The target is a DUF35 domain-containing protein from Planctomycetales, possibly a single domain of it: MDQRTVARLYFQSRSDDKVVVQIPGTNYQLHLKTTGTVEPTPQGRVRGVIRCSVWKVDFVSAGGAYIEPVYGRPRRVQGHVIGSLESGNSIIVDVQNQPIVADLPDRWQASEIAEGTKVGLDVYEGATFEAAPAAASV

The starting design is a 63-residue minibinder: SEAEANNILDNMQDIALKEGKLSEFTKWQDMYFKALANGGNTDGLTPEERALYEELMRKVAQQ

Folding the sequences together gives this model.
């Protein structure tokens, strides 16, 4: 697992195919789809990959880093690119001190969007959370 | 180990939260992974990074 993609979040709730996670130190509560086991630590922490599918890329020069809305499924993600993934056509965006993997539409190549670039991304519904594997214990 | 590394990183995130330094946590994480890549030693860190690494490891151990 690429450690640059691992978000470290607080668990809020789980329903059938959805998890709600909180970004530490903020009011953000993200509603994300998940199919696997999500098992928080006794301290309520979860680790995993937040992934979204982008339909519009904006290059922005002003404004802060944010996710829209603060409570609900992500509709827009704005932040700085911190890397890309060799597999898939994806960039990794830092927003509110968490990495989000953003799968780009076909007309964009991840290599065209340099690390450090500030982007505003409109995303489709269905952003996911894939929990990182629990460490084996002996 | 991966479990030990994740525990250390979780504790580092807690420290960052308590001290109002969450914006620095990504840098702390990168620094920690750099040291792990070098077999756990800090030879690849700048003097400033090494001082920070040692301070953070001490704080983690005190928790």
């Amino acid at each position: 697992m690429d450690q640059r993609t691992v978000a470290r979040l607080y668990f809020q709730s789980r329903s059938d195919d959805k998890v709600v996670v909180q970004i530490p130190g903020t009011n953000y509560q993200l509603h994300l789809k998940t199919t696997g086991t999500v098992e928080p630590t006794p301290q309520g922490r979860v680790r995993g990959v937040i992934r979204c599918s982008v339909w519009k890329v904006d290059f922005v020069s002003a404004g802060g880093a944010y996710i829209e809305p603060v409570y609900g499924r992500p509709r827009r993600v704005q932040g700085h690119v911190i890397g890309s993934l060799e597999s898939g056509n994806s960039i990794i965006v830092d927003v509110q001190n968490q990495p989000i993997v953003a799968d780009l539409p076909d007309r964009w190549q991840a290599s065209e969007i340099a690390e450090g670039t500030k982007v505003g991304l409109d995303v489709y519904e269905g952003a996911t959370f894939e929990a990182a594997p629990a460490a084996a214990s002996v | 180990s991966e479990a030990e590394a994740n525990n250390i990183l979780d504790n580092m995130q807690d420290i960052a939260l308590k001290e109002g330094k969450l914006s620095e946590f990504t840098k702390w994480q990168d620094m920690y992974f750099k040291a792990l890549a070098n077999g756990g030693n800090t030879d690849g860190l700048t003097p400033e990074e090494r001082a920070l690494y040692e301070e953070l490891m001490r704080k983690v151990a005190q928790q």

The site is rich in arginine. The target presents Arg8, Arg45 and Arg47 on strands and Gln3 and Arg4 on a helix, with Ile82, Asp94 and loop residues Pro24 and Asn97 elsewhere on the surface. On the binder's first helix, Asn6, Leu9, Asp10 and Gln13 gather around target Arg8, and Asp14 pairs with target Arg45. From the second helix, Phe25 rests on target Arg8 and Phe33 on target Gln3.

All structures and binding effects here are computed by a model, and none is measured. Each round edits the binder's parent sequence, meaning the best design so far, and is compared with it.

## Round 1: Leu17

The edit p.Leu17Tyr underperforms in silico and is dropped. Leu17, on the first helix, only grazes target Tyr10 and Gly25, and with tyrosine the model cannot place the binder reliably. The larger ring may not fit at this edge.

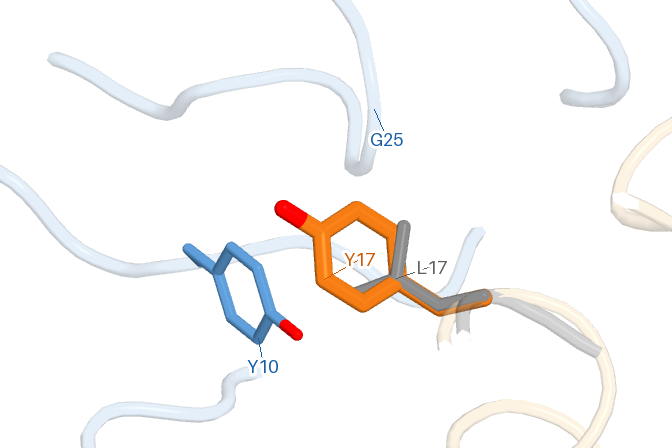
Binder p.Leu17Tyr, overlaid on the parent's pose near target Tyr10 and Gly25, with the old side chain gray, the new one orange and target residues blue. Dashes in these pictures mark polar contacts in a single prediction; the text counts only contacts that most of the models share.

## Round 2: Asp30

p.Asp30Leu is predicted to be highly advantageous and enters the parent sequence. The second-helix aspartate has no lasting partner, whereas leucine lies against target Arg4, whose side chain offers a nonpolar stem as well as a charge. The pose also shifts: binder Glu2 and Leu17 reach target Ala136 and Pro24, and the backbone of binder Leu22 hydrogen-bonds to target Asn97. The gain probably reflects both the new packing and this reseating.

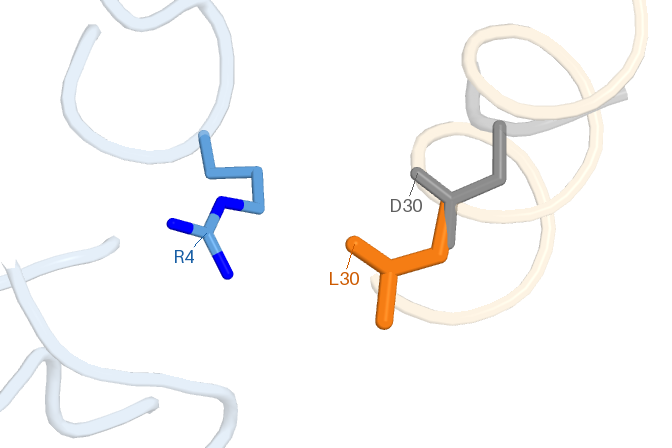
Binder p.Asp30Leu beside target Arg4.

## Round 3: Ala3

p.Ala3Tyr is predicted to be tolerated, without benefit, so the parent stands. Near the start of the first helix, alanine touches target Val138 and tyrosine touches target Ala135 instead. Binder Glu2 loses its packing and Thr26 a hydrogen bond to target Asn97, with no net effect.

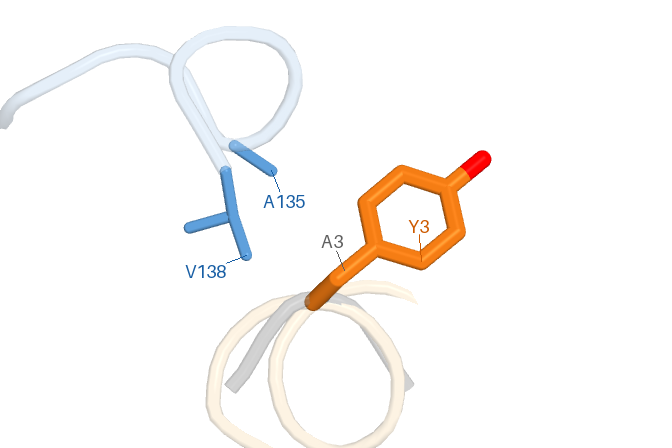
Binder p.Ala3Tyr with target Ala135 and Val138.

## Round 4: Ser23 and Glu24

Together, p.Ser23Tyr and p.Glu24Asp are predicted to destabilize the complex severely, and neither is kept. Both original residues sit on the second helix, just brushing target Asn97, and the variant has no dependable pose. Such faint contacts do not explain the loss, and the two edits cannot be separated.

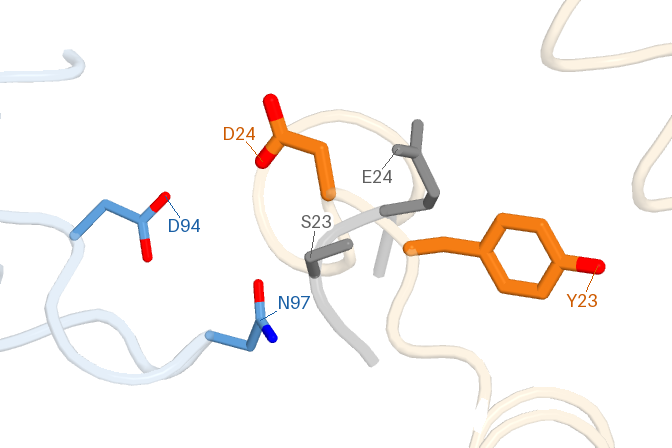
Binder p.Ser23Tyr and p.Glu24Asp near target Asp94 and Asn97.

## Round 5: Asp10

p.Asp10Gly is predicted to be highly damaging and is discarded. In the parent sequence, this first-helix aspartate forms salt bridges with target Arg8 and Arg47 and leans on target Arg45. With glycine, no convincing pose emerges. The likely cause is the loss of a negative charge amid these arginines, though glycine also tends to loosen helices.

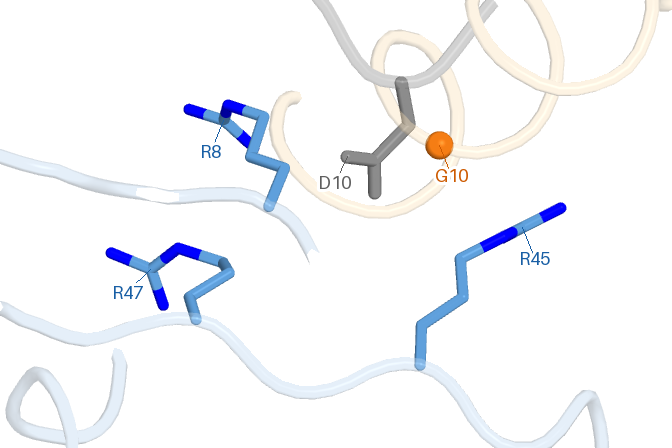
Binder p.Asp10Gly with target Arg8, Arg45 and Arg47.

## Round 6: Asp10

The edit p.Asp10Tyr underperforms badly in silico, and aspartate stays. The binder again has no reliable placement. Tyrosine can stack against arginine but cannot form the salt bridges, so bulk appears to be no substitute for charge.

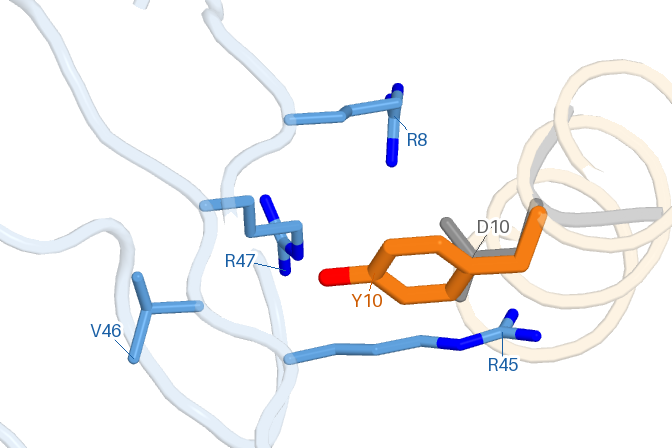
Binder p.Asp10Tyr with target Arg8, Arg45, Val46 and Arg47.

## Round 7: Leu30

p.Leu30Val is predicted to destabilize the complex greatly and is set aside. Leucine's contact with target Arg4 disappears, valine finds no other, and binder Glu2 leaves target Ala136. Valine is nonpolar too, but one carbon shorter and less suited to a helix, which suggests that reach and shape matter.

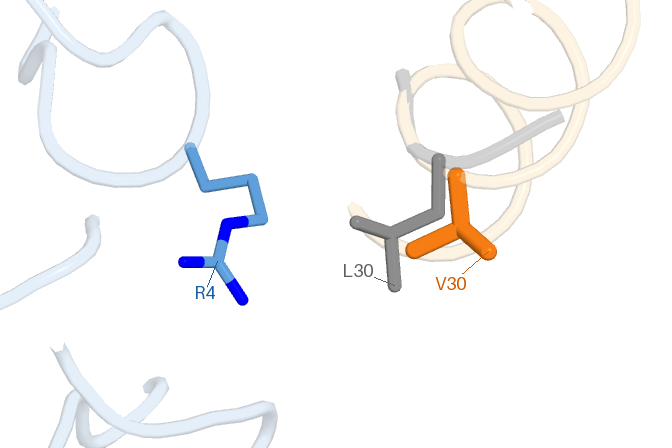
Binder p.Leu30Val beside target Arg4.

## Round 8: Leu30 and Phe33

The pair p.Leu30Gln and p.Phe33Tyr falls far short of the parent in silico and is not retained. Glutamine has the length but a polar tip, and holds no contact with the target. One turn along, Phe33 rests on target Gln3 and Arg4; tyrosine keeps Gln3, loses Arg4 and hydrogen-bonds to target Gln3 and Arg8. Binder Thr26 also loses a bond to target Asn97. New hydrogen bonds apparently fail to repay the lost packing, though either edit could be responsible.

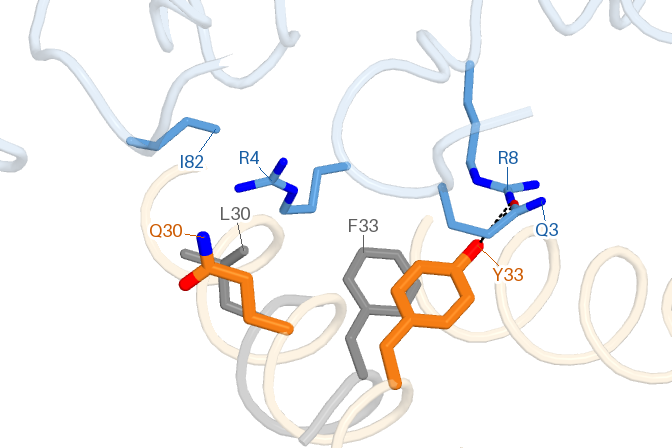
Binder p.Leu30Gln and p.Phe33Tyr with target Gln3, Arg4, Arg8 and Ile82.

## Round 9: Thr26

p.Thr26Ser is predicted to be very damaging, so threonine remains. Both residues hydrogen-bond from the second helix to target Asp94 and Asn97, but only threonine also packs against Asp94. Its methyl group probably fills space and holds the hydroxyl in position.

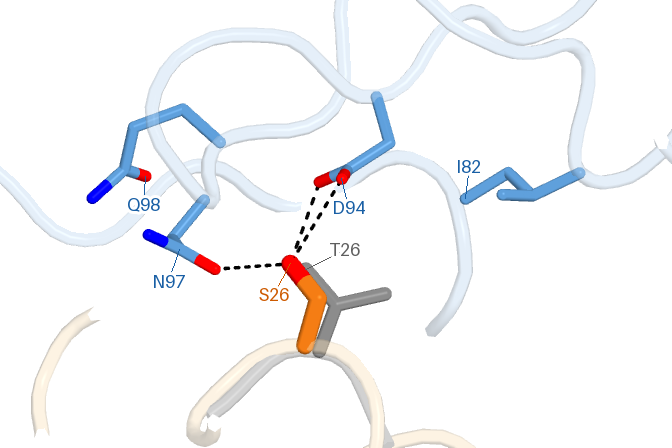
Binder p.Thr26Ser with target Ile82, Asp94, Asn97 and Gln98.

## Round 10: Ala5

p.Ala5Val outperforms the parent sequence in silico and is carried forward. Alanine on the first helix makes no consistent contact, while valine reaches target Gln3. That added nonpolar surface seems to outweigh the loss of binder Glu2 and Leu17 packing on target Ala136 and Pro24.

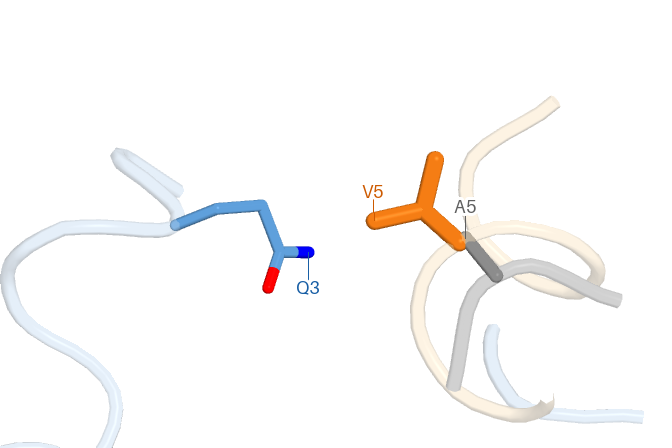
Binder p.Ala5Val beside target Gln3.

## Round 11: Asp14

p.Asp14Gln is predicted to be neutral and is not adopted. The first-helix aspartate's salt bridge to target Arg45 dwindles to a glancing contact, and binder Gln13 loses its hydrogen bond to the same arginine. This charge pair seems dispensable, unlike those of binder Asp10.

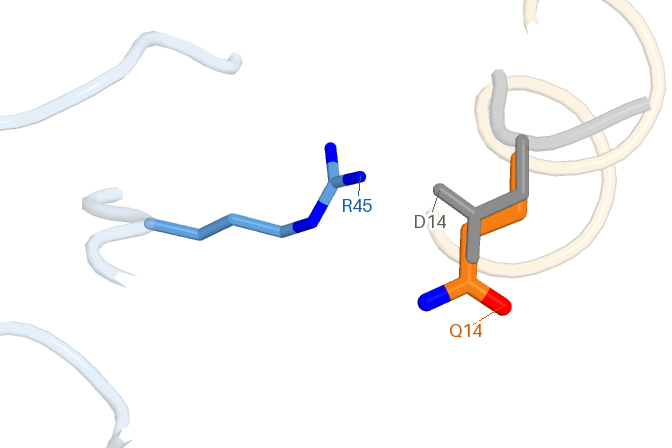
Binder p.Asp14Gln beside target Arg45.

## Round 12: Ser23 and Phe33

Combining p.Ser23Leu with p.Phe33Tyr is predicted to be severely damaging, and the parent is unchanged. Leucine, like serine, hardly meets target Asn97. Tyrosine hydrogen-bonds to target Gln3 but again gives up target Arg4. Binder Leu17 and Leu22 gain packing on target Pro24 and Gly25, while binder Val5 leaves target Gln3, Asp10 loses its bridge to target Arg47, and Thr26 loses a bond to target Asn97. The interface is widely disturbed, and neither edit can be singled out.

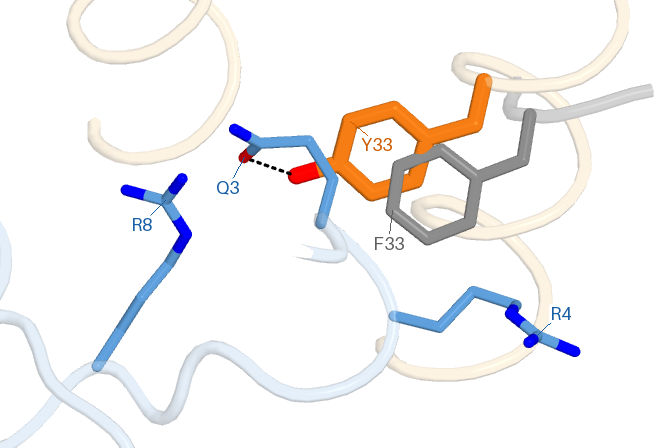
Binder p.Phe33Tyr with target Gln3, Arg4 and Arg8.

## Round 13: Glu24

p.Glu24Arg underperforms by a wide margin in silico and is dropped. Glutamate's faint contact with target Asn97 disappears. Neighbouring binder Phe25 comes off target Arg8, while binder Leu17 regains target Pro24. Charge reversal may be unwelcome near this basic surface, but direct contacts explain little.

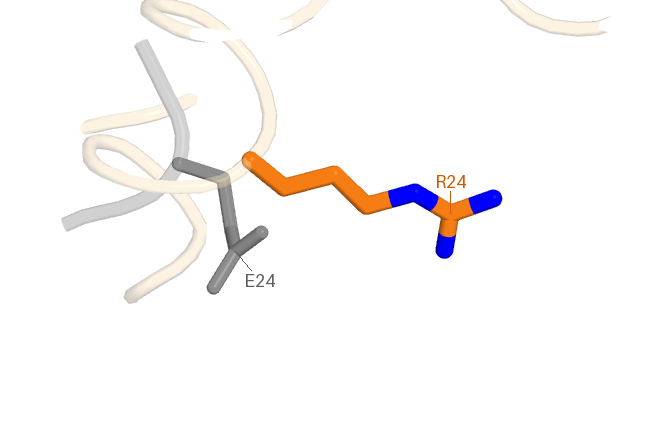
Binder p.Glu24Arg, with no target residue close enough to draw.

## Round 14: Ser23

On its own, p.Ser23Ala is predicted to destabilize the complex, so serine stays. Both side chains merely skim target Asn97. Binder Leu17 and Leu22 settle on target Pro24 and Gly25, while binder Val5 and Phe25 leave target Gln3 and Arg8. The cost may therefore come indirectly, through how the binder sits.

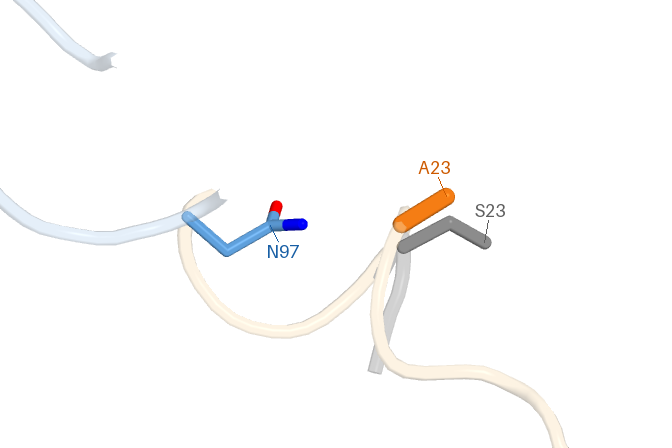
Binder p.Ser23Ala near target Asn97.

## Round 15: Ala3 and Asp14

p.Ala3Leu with p.Asp14Gln is predicted to be tolerated but brings no gain, and neither is kept. Alanine now touches target Ala136, a contact that leucine loses. Glutamine again gives up the salt bridge to target Arg45, and binder Gln13's bond goes with it. As in rounds 3 and 11, both positions look permissive.

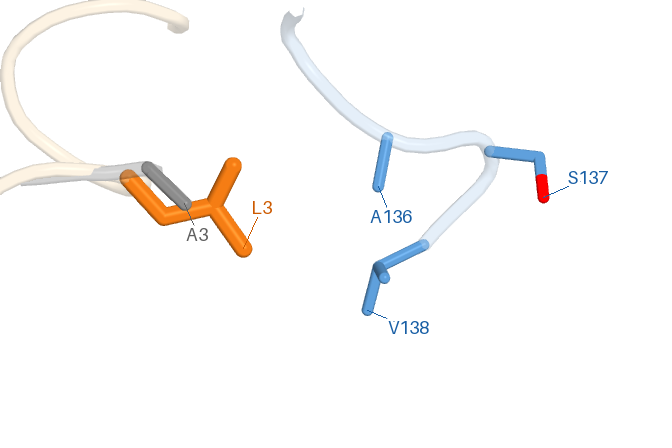
Binder p.Ala3Leu near target Ala136, Ser137 and Val138.

## Round 16: Glu24

p.Glu24Thr is predicted to be strongly damaging and is discarded. Threonine makes no lasting target contact. Binder Phe25 again leaves target Arg8, although binder Leu17 and Leu22 gain packing on target Pro24 and Asn97. Since a neutral residue also fares poorly, added positive charge cannot be the whole explanation for round 13. Glutamate may support the local helix or the pose.

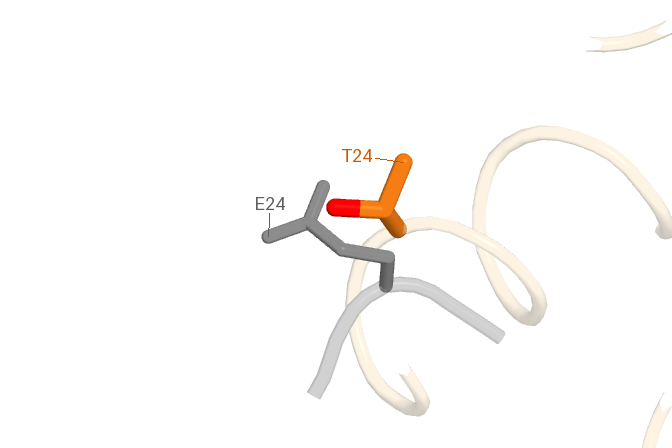
Binder p.Glu24Thr, with no target residue within drawing range.

## Round 17: Asp10

The edit p.Asp10Met underperforms heavily in silico, leaving the parent intact. The bridges to target Arg8 and Arg47 vanish, and methionine only brushes target Arg8 and Arg45. A new hydrogen bond from binder Asn6 to target Arg47 does not compensate. Methionine is flexible and helix-friendly, so the missing carboxylate is the simplest explanation for all the results at this position.

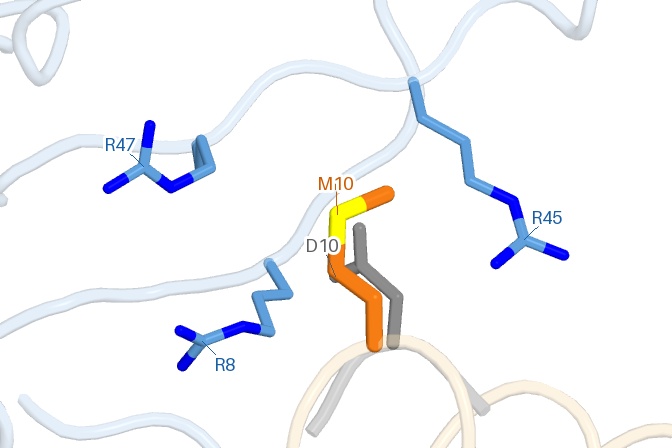
Binder p.Asp10Met with target Arg8, Arg45 and Arg47.

## Round 18: Asn6

p.Asn6Ser is predicted to stabilize the complex and joins the parent sequence. The first-helix asparagine hydrogen-bonds to target Arg8 and rests against target Arg47. Serine hydrogen-bonds to both and adds a bond from its backbone to Arg8. The smaller side chain plausibly lets the arginines come closer, offsetting the loss of binder Gln13's bond to target Arg45.

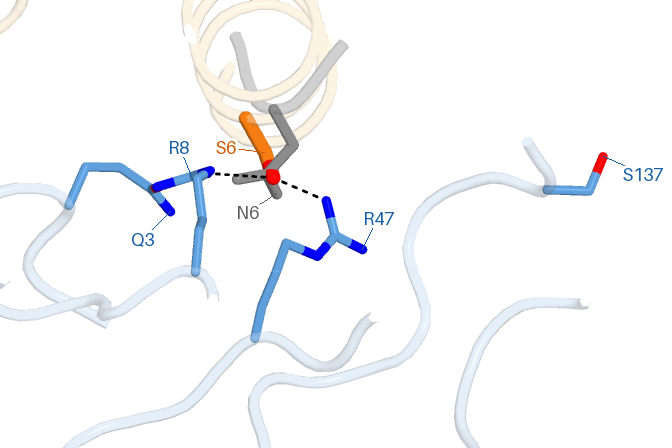
Binder p.Asn6Ser with target Gln3, Arg8, Arg47 and Ser137.

## Round 19: Gln29 and Gly44

Together, p.Gln29Lys and p.Gly44Ala are predicted to be advantageous, and both are kept. On the second helix, Gln29 scarcely reaches target Arg8 and Asn97, whereas the longer lysine hydrogen-bonds to the Asn97 backbone. Binder Thr26 gives up one bond to that residue. Position 44 lies in a loop and has no stable target contact either way. The lysine bond is a plausible contributor, but alanine could help by stiffening the loop, and neither edit is tested alone.

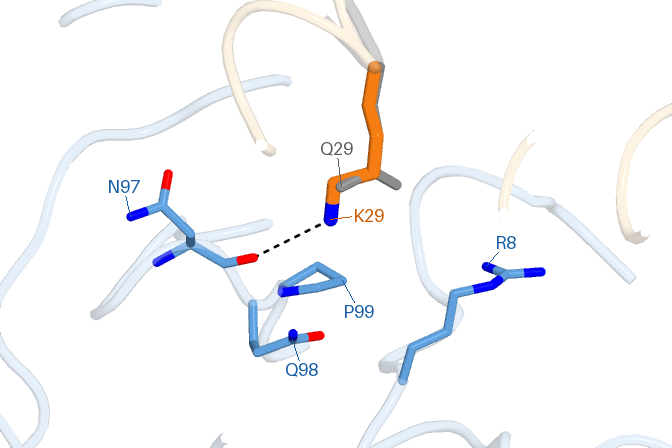
Binder p.Gln29Lys with target Arg8, Asn97, Gln98 and Pro99.

## What the predictions favor

The best design carries p.Ala5Val, p.Asn6Ser, p.Gln29Lys, p.Asp30Leu and p.Gly44Ala. It far outperforms the starting design in silico, with a confidently predicted interface: SEAEVSNILDNMQDIALKEGKLSEFTKWKLMYFKALANGGNTDALTPEERALYEELMRKVAQQ

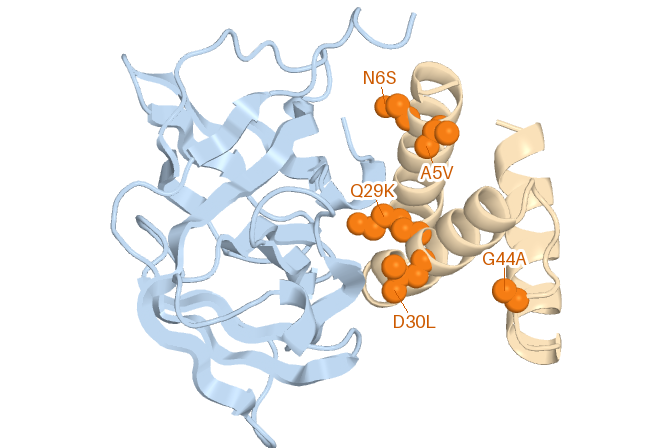
The final complex, with the target pale blue, the binder pale orange and side chains that differ from the start as orange spheres.

On the binder's first helix, the predictions favor a carboxylate at position 10 bridging target Arg8 and Arg47, supported by a small hydroxyl side chain at 6. Leu9 and Gln13 also hold target Arg8, and valine at 5 covers target Gln3. Positions 3 and 14 accept the substitutions tried.

On the second helix, they favor threonine at 26 against target Asp94 and Asn97, and leucine at 30, which first meets target Arg4 and finally packs on target Ile82. Phe33 covers target Gln3 and Arg4, while Leu22, Phe25 and Lys29 engage target Asn97, the lysine with its individual benefit unresolved.

They argue against removing the charge at binder position 10, trimming Thr26 or Leu30, putting tyrosine at 17, or replacing Ser23 or Glu24, however sparse their contacts. Tyrosine at 33 is suspect, though seen only alongside other edits.